The starting design was a 67-residue minibinder of three helices and two strands, set against a DUF3168 domain-containing protein from Eubacteriales. All structures and binding effects described here came from calculation, with no experimental measurement.

Target sequence: MIDIESTVFNQVANAFDAAYPNGSRYGEQTTSPPRFPCLTLEQVDNYTYQKSLDAEHQEHDAWVVFEVNVYSNLTSGAKQQCKAIMQLVDQQLQGLNFTRMFCNPAKNADKRYFRMTARYQAVVSEDYIIYRQ

Starting binder: QPVVLELRNPSERLFVRALMRLFRRGGSSADVRRAARRLGIPPKRAKLIERFAKAARQGQLLLTAAN

Modelled complex:
Amino acid sequence: MIDIESTVFNQVANAFDAAYPNGSRYGEQTTSPPRFPCLTLEQVDNYTYQKSLDAEHQEHDAWVVFEVNVYSNLTSGAKQQCKAIMQLVDQQLQGLNFTRMFCNPAKNADKRYFRMTARYQAVVSEDYIIYRQ
Amino acid sequence: QPVVLELRNPSERLFVRALMRLFRRGGSSADVRRAARRLGIPPKRAKLIERFAKAARQGQLLLTAAN
């Protein structure tokens, strides 16, 4: 299986840490962020298929999907902080040839924070190359 | 320091494929230089691509391609 999950996470997490040094980040969605703002990024789909490059060459590619969640507990401006974090995430993932599928506010059981969720997808070759779409 | 390297053209993508095969089979530095020369990749660029290809296999750096 083609696996870029940790590397993509680190690319985005490094940019997040630089902008929000007191925040927290995880490789999976959480209901209890220990510090805010919080970022999670998790691969939620990895579908492998065979691609013909020409009559004599084939490769196995993967369609990968990452889910992003951002959380803010600011008493004022929480939605704006989540949008700013999502813009930072978008800049990183677009630079890796990922395409955003959607980005929306999300419902939480805990109303003390605001959350936004997004999904990004890309095609990755068996040689670990993320193709531009 | 960049964390991602964009491959510029099909020759560089073919070079990465050759590198991945050589990494699996234990190919020599001479094999790497020969592959780069055949694909017209300058030595300094080939060394950069090799570093990123090794690191991409190890989950440390990323490769992208312009289609």

The binder's second strand ran alongside the target, with L63 and A65 making backbone-to-backbone hydrogen bonds to target I130. Binder V4, L62 and T64 gathered around target L96, while L7, R13, V16 and L63 surrounded target I129. From the first helix, R17 formed salt bridges with target E59 and D127, and from the third, A56 and R57 rested against target Y128. Below, residues belong to the binder unless marked as the target's.

The first mutant, V4E, replaced a first-strand valine that lay against target L96. It was predicted to diminish binding. The glutamate still reached that leucine, and E6 gained a salt bridge to target R132, but R57 lost target Y128. A charged side chain was probably a poor partner for a nonpolar leucine. The starting design remained the running best.

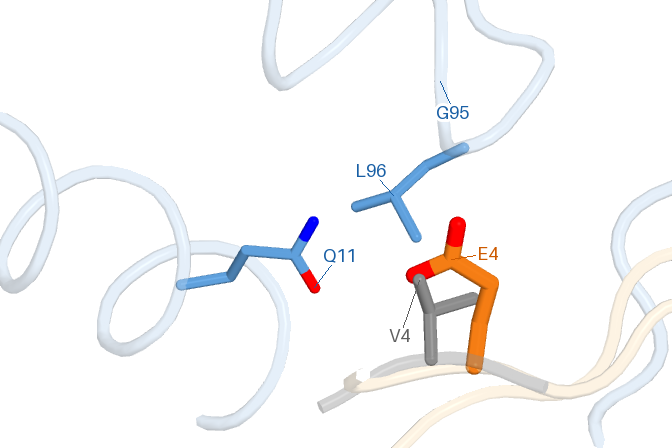
V4E near target Q11, G95 and L96, with the old side chain gray, the new one orange and target residues blue. The close-ups each come from a single predicted structure, whose polar contacts are dashed; only those that persist from model to model count as bonds in the text.

V3R/L63I changed a loop valine that grazed target Q11 and a second-strand leucine that touched target I129 and paired with target I130. The mutant was predicted to boost binding and became the running best. R3 remained peripheral, while I63 kept the backbone pairing but lost the packing against target I129. Isoleucine's β-branched side chain favors strands and may have steadied this one, though neither mutation was tested alone.

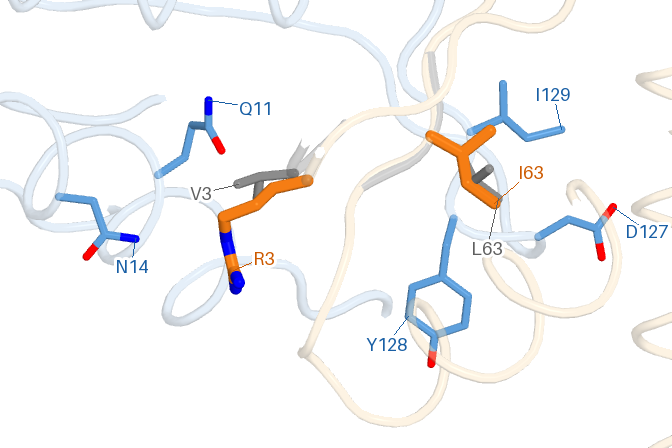
V3R/L63I with target Q11, N14, D127, Y128 and I129.

R13H/V16A altered two first-helix residues that both leaned on target I129. Predicted binding was greatly diminished, and the binder could no longer be placed reliably. Shortening both side chains may have left that isoleucine poorly covered, but their separate effects were unresolved.

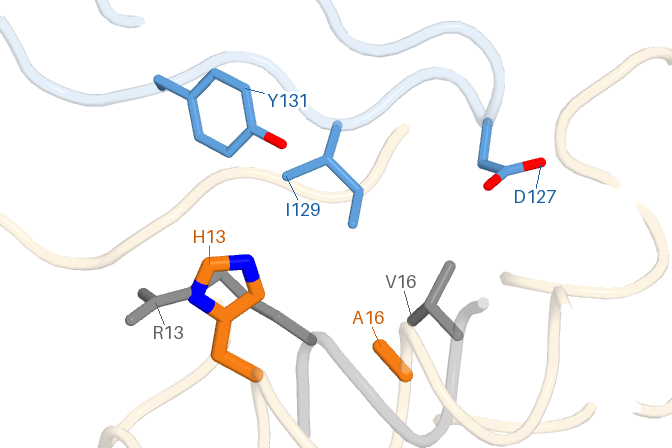
R13H/V16A with target D127, I129 and Y131.

P10R replaced a first-helix proline that had no lasting contact with the target. This mutation was predicted to boost binding, and it joined the running best. The arginine had no consistent partner in this model either, so the contacts did not explain the gain.

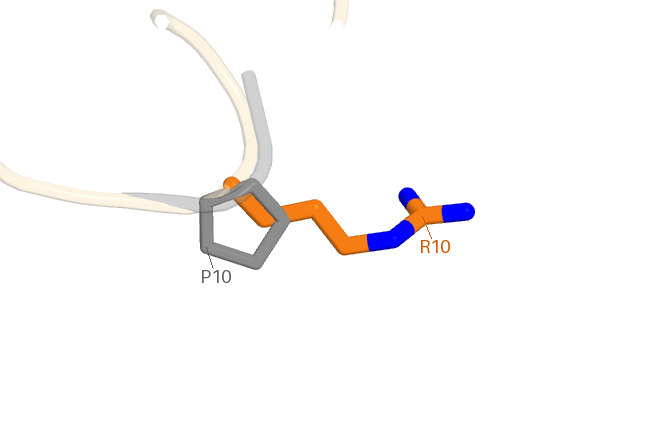
P10R, with no target residue near enough to be drawn.

F52A/Q60N/L61A combined a third-helix position that made no regular target contact with two loop positions that brushed target T7. Together they were predicted to boost binding, and all three were carried into the running best. The new residues stayed just as peripheral, but M20 now also met target Y128. Smaller side chains may have let the binder settle differently, although no single mutation could be credited. In models of this running best, R10 also formed a salt bridge with target D54.

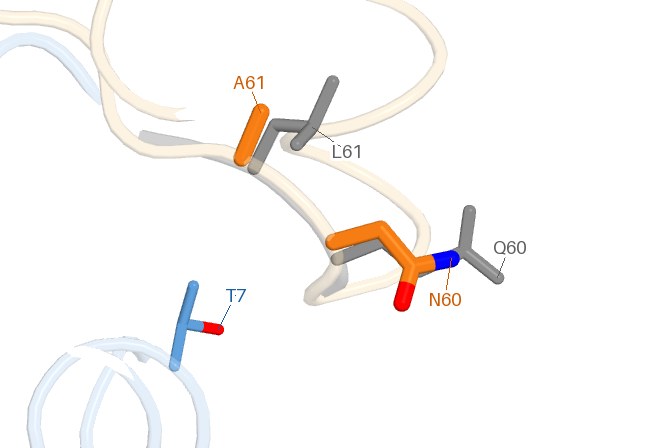
Q60N and L61A beside target T7.

R10T/A66G/N67H changed that bridging arginine and two tail residues: A66, whose backbone hydrogen-bonded to target R132, and N67, which only skimmed it. The combination was predicted to diminish binding. T10 had no dependable partner and G66 lost its hydrogen bond, although H67 lay against target R132 and bonded to its backbone. The lost charge pair and a more flexible tail may have outweighed that gain.

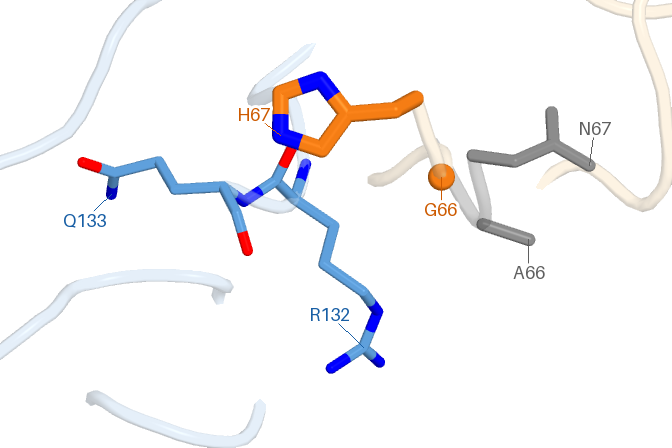
A66G and N67H with target R132 and Q133.

I63V/A65G shortened both second-strand residues that paired with target I130. A65 also hydrogen-bonded through its backbone to target N97 and touched target Y131. The prediction was for sharply diminished binding. Pairing with target I130 survived, but G65 lost the other contacts, and M20 left target Y128. Glycine has no methyl group to pack and tends to loosen strands, which made it a plausible cause, though the valine may have contributed.

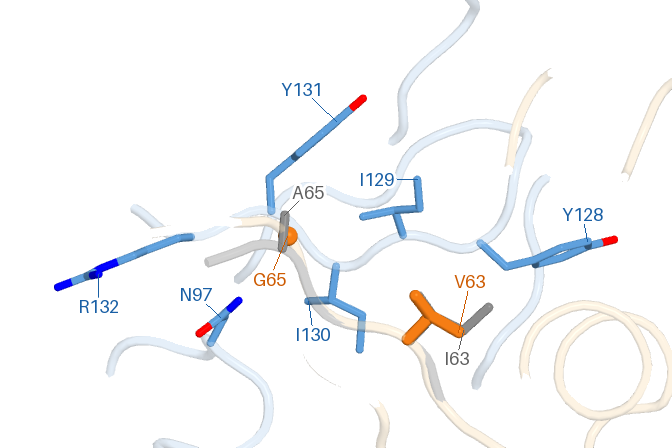
I63V/A65G with target N97, Y128, I129, I130, Y131 and R132.

R3M/L7M replaced the loop arginine at the fringe of target Q11 and N14, and a first-strand leucine that touched target I129. Predicted binding was essentially unchanged, and the running best stood. Neither methionine held a contact, while P2 settled against target T7, N10 and Q11. Either the old contacts mattered little or the proline's new ones made up for them.

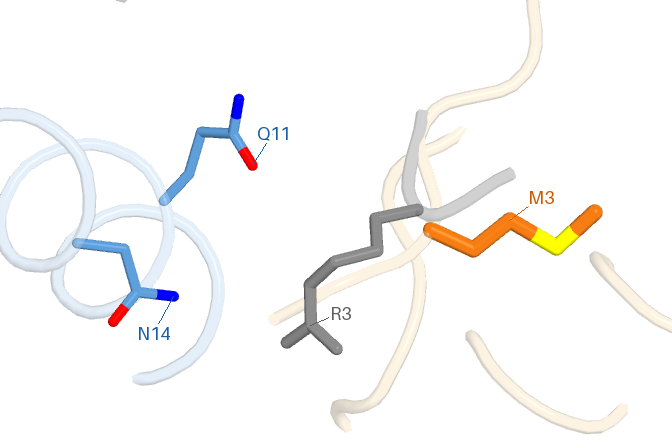
R3M with target Q11 and N14.

R57Y exchanged the third-helix arginine lying against target Y128 for an aromatic residue. It was predicted to leave binding about the same and was not kept. The tyrosine only grazed target Y128, while R24 gained a salt bridge to target D127 and a hydrogen bond to the backbone of target E126. These changes may have offset each other.

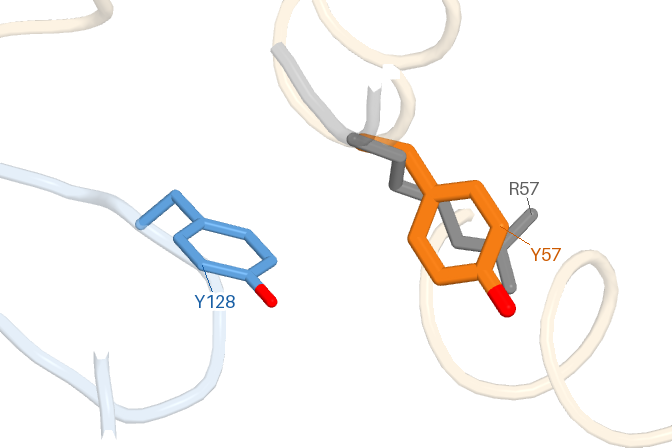
R57Y beside target Y128.

V4L/A56M/A66W enlarged the residues that met target L96, Y128 and R132, respectively. This was predicted to diminish binding substantially. L4 kept its partner, M56 reached target I2 as well as Y128, and W66 lay against target R132 without the former hydrogen bond. Meanwhile, M20 traded target Y128 for I2, and A65 lost its bond to target N97. The added bulk seemed to shift the fit, so new packing came at the cost of existing interactions.

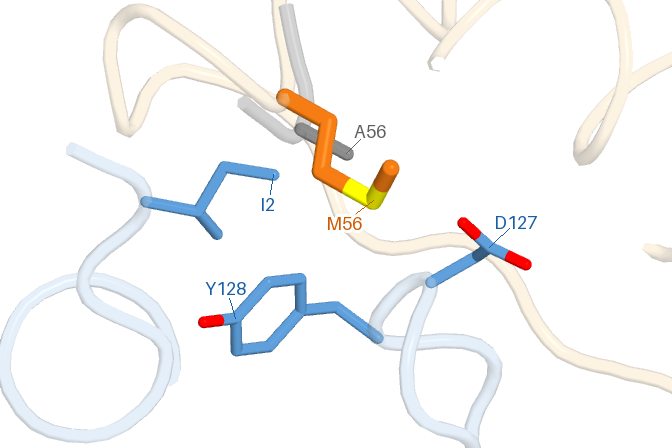
A56M with target I2, D127 and Y128.

L7F/A56S changed the leucine against target I129 and the alanine against target Y128. Binding was predicted to diminish steeply, and no trustworthy arrangement of the complex emerged. A rigid ring may have crowded position 7, where flexible methionine had been tolerated, or a hydroxyl may have suited the packing at position 56 poorly.

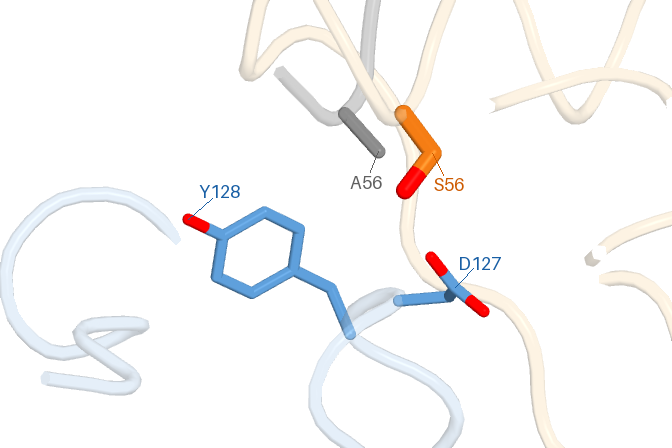
A56S with target D127 and Y128.

R13F/R21H/L62Q altered two first-helix arginines with only light contacts, R13 to target I129 and Y131, and R21 to target E126 and D127. It also replaced the second-strand leucine nestled among target T7, V8, Q11 and L96. Predicted binding was severely diminished, and the binder's position became uncertain. A polar amide in that largely nonpolar pocket was the likeliest culprit, but it was not tested in isolation.

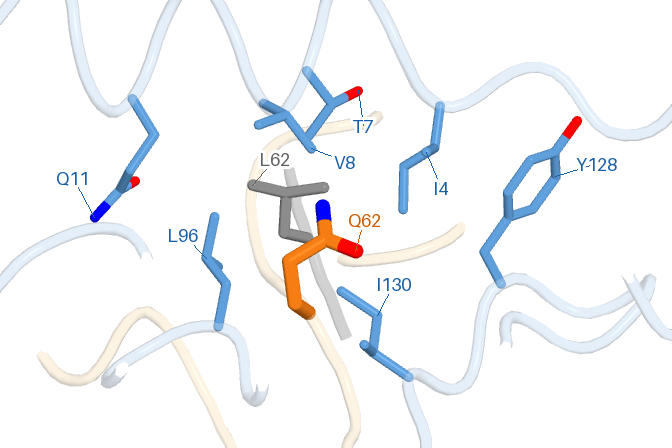
L62Q with target I4, T7, V8, Q11, L96, Y128 and I130.

G59Q added a side chain to the loop glycine whose backbone hydrogen-bonded to target T7. The mutation was predicted to diminish binding. Q59 preserved that bond and added one to target S6, but T64 lost a contact it had with target N97. Glycine can adopt backbone angles that strain other residues, and the turn into the second strand may have relied on this freedom.

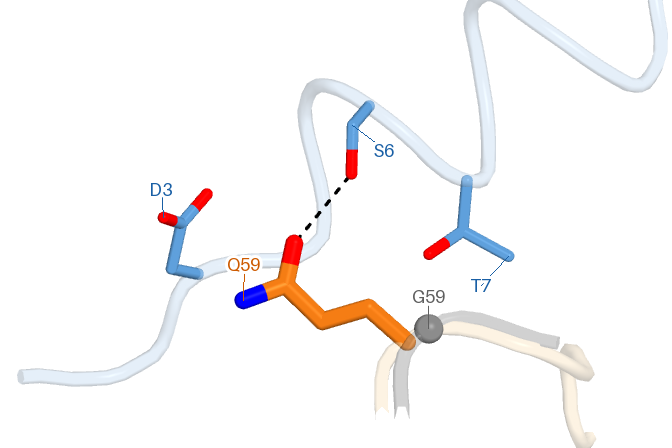
G59Q with target D3, S6 and T7.

R10F changed only the arginine paired with target D54. Its predicted effect was to diminish binding. The phenylalanine lay against target L53 and D54, while R13 gained packing with target Y131, and L14 and R17 with target H57. This extra contact apparently did not replace the charge attraction, consistent with the earlier mutant carrying threonine here.

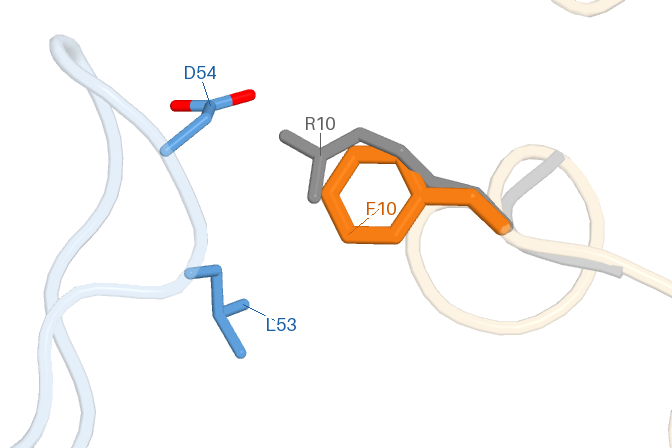
R10F with target L53 and D54.

R13I replaced the first-helix arginine that lightly touched target I129 and Y131. Binding was predicted to stay roughly level, so the running best was retained. I13 sat more firmly against target I129, L14 and R17 reached target H57, and A65 gained a backbone bond with target R132. Arginine was evidently dispensable here, which suggested that V16A had contributed to the earlier loss, although histidine might have behaved differently from isoleucine.

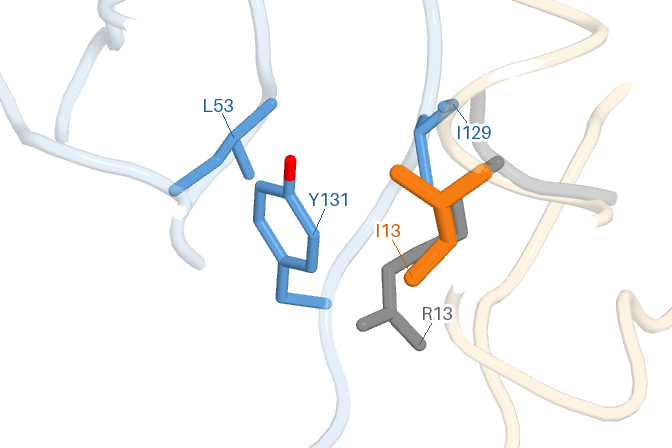
R13I with target L53, I129 and Y131.

R10Y/I63T/A66S changed the arginine bridging to target D54, the isoleucine paired with target I130 and the alanine bonded to target R132. A large drop in binding was predicted. Y10 touched target L53 and hydrogen-bonded to target D54, and T63 kept its pairing while adding a bond to the backbone of target Y128. However, S66 lost its hydrogen bond, and so did A65 with target N97, while R17 and M20 lost packing with target D127 and Y128, respectively. The new hydroxyl bonds apparently could not make up for the missing salt bridge and disturbed fit.

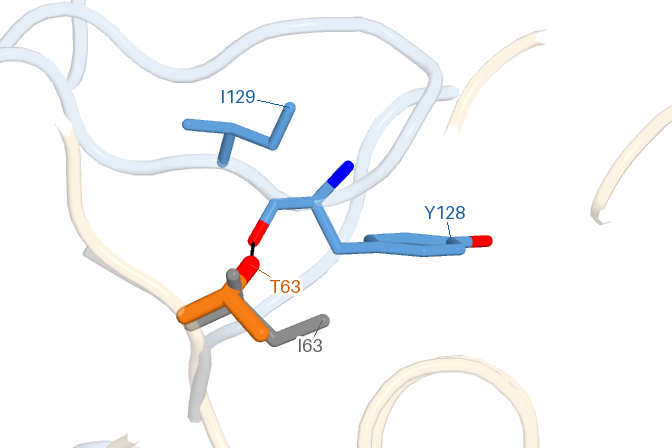
I63T with target Y128 and I129.

N60H/L62M/I63H changed the loop residue near target T7, the leucine in the pocket by target L96 and the strand residue paired with target I130. The mutant was predicted to diminish binding markedly, and it sat differently on the target. H60 and M62 merely brushed target R119 and T48, respectively, and H63 found no stable partner. Changing the pocket residue and its strand neighbor together may have removed the anchor for the original orientation.

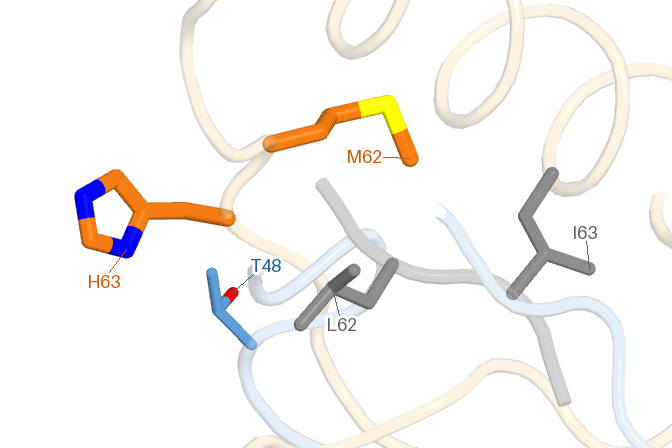
L62M and I63H with target T48, the earlier binder superimposed on the mutant's pose.

The best design overall carried V3R/P10R/F52A/Q60N/L61A/L63I. It was predicted to bind far better than the start, with a confidently modelled interface.

Final binder: QPRVLELRNRSERLFVRALMRLFRRGGSSADVRRAARRLGIPPKRAKLIERAAKAARQGNALITAAN

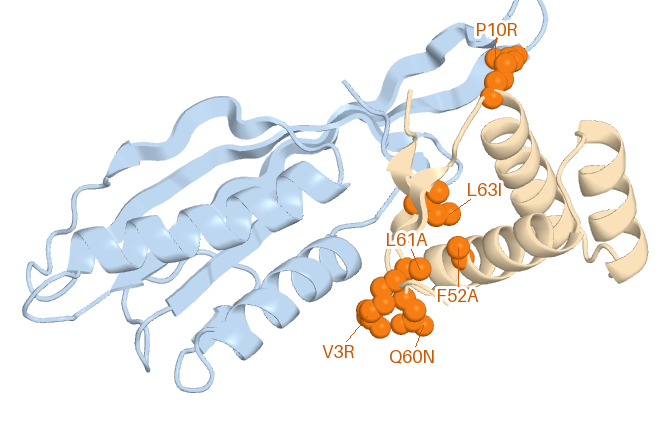
The whole final complex, with the target pale blue, the binder pale orange and side chains that differ from the start as orange spheres.

For this target, the predictions favored a binder strand paired with target I130, with isoleucine at position 63 and alanine at 65 and 66 preserving backbone bonds that also reached target N97 and R132. Around it they favored modest nonpolar side chains: V4 and L62 by target L96, V16 by target I129, and M20 and A56 by target Y128. Much of this evidence came from combined mutations, so individual preferences remained tentative.

Single mutations gave clearer support to arginine at position 10 facing target D54, glycine in the loop at 59, and valine over glutamate at 4. R17 supplied a further salt bridge, to target E59, but was never varied. Positions 3, 7, 13 and 57 each tolerated a replacement. The predictions argued against polar groups in the nonpolar patches, glycine in the pairing strand, and added bulk that gained contacts while displacing established hydrogen bonds or salt bridges.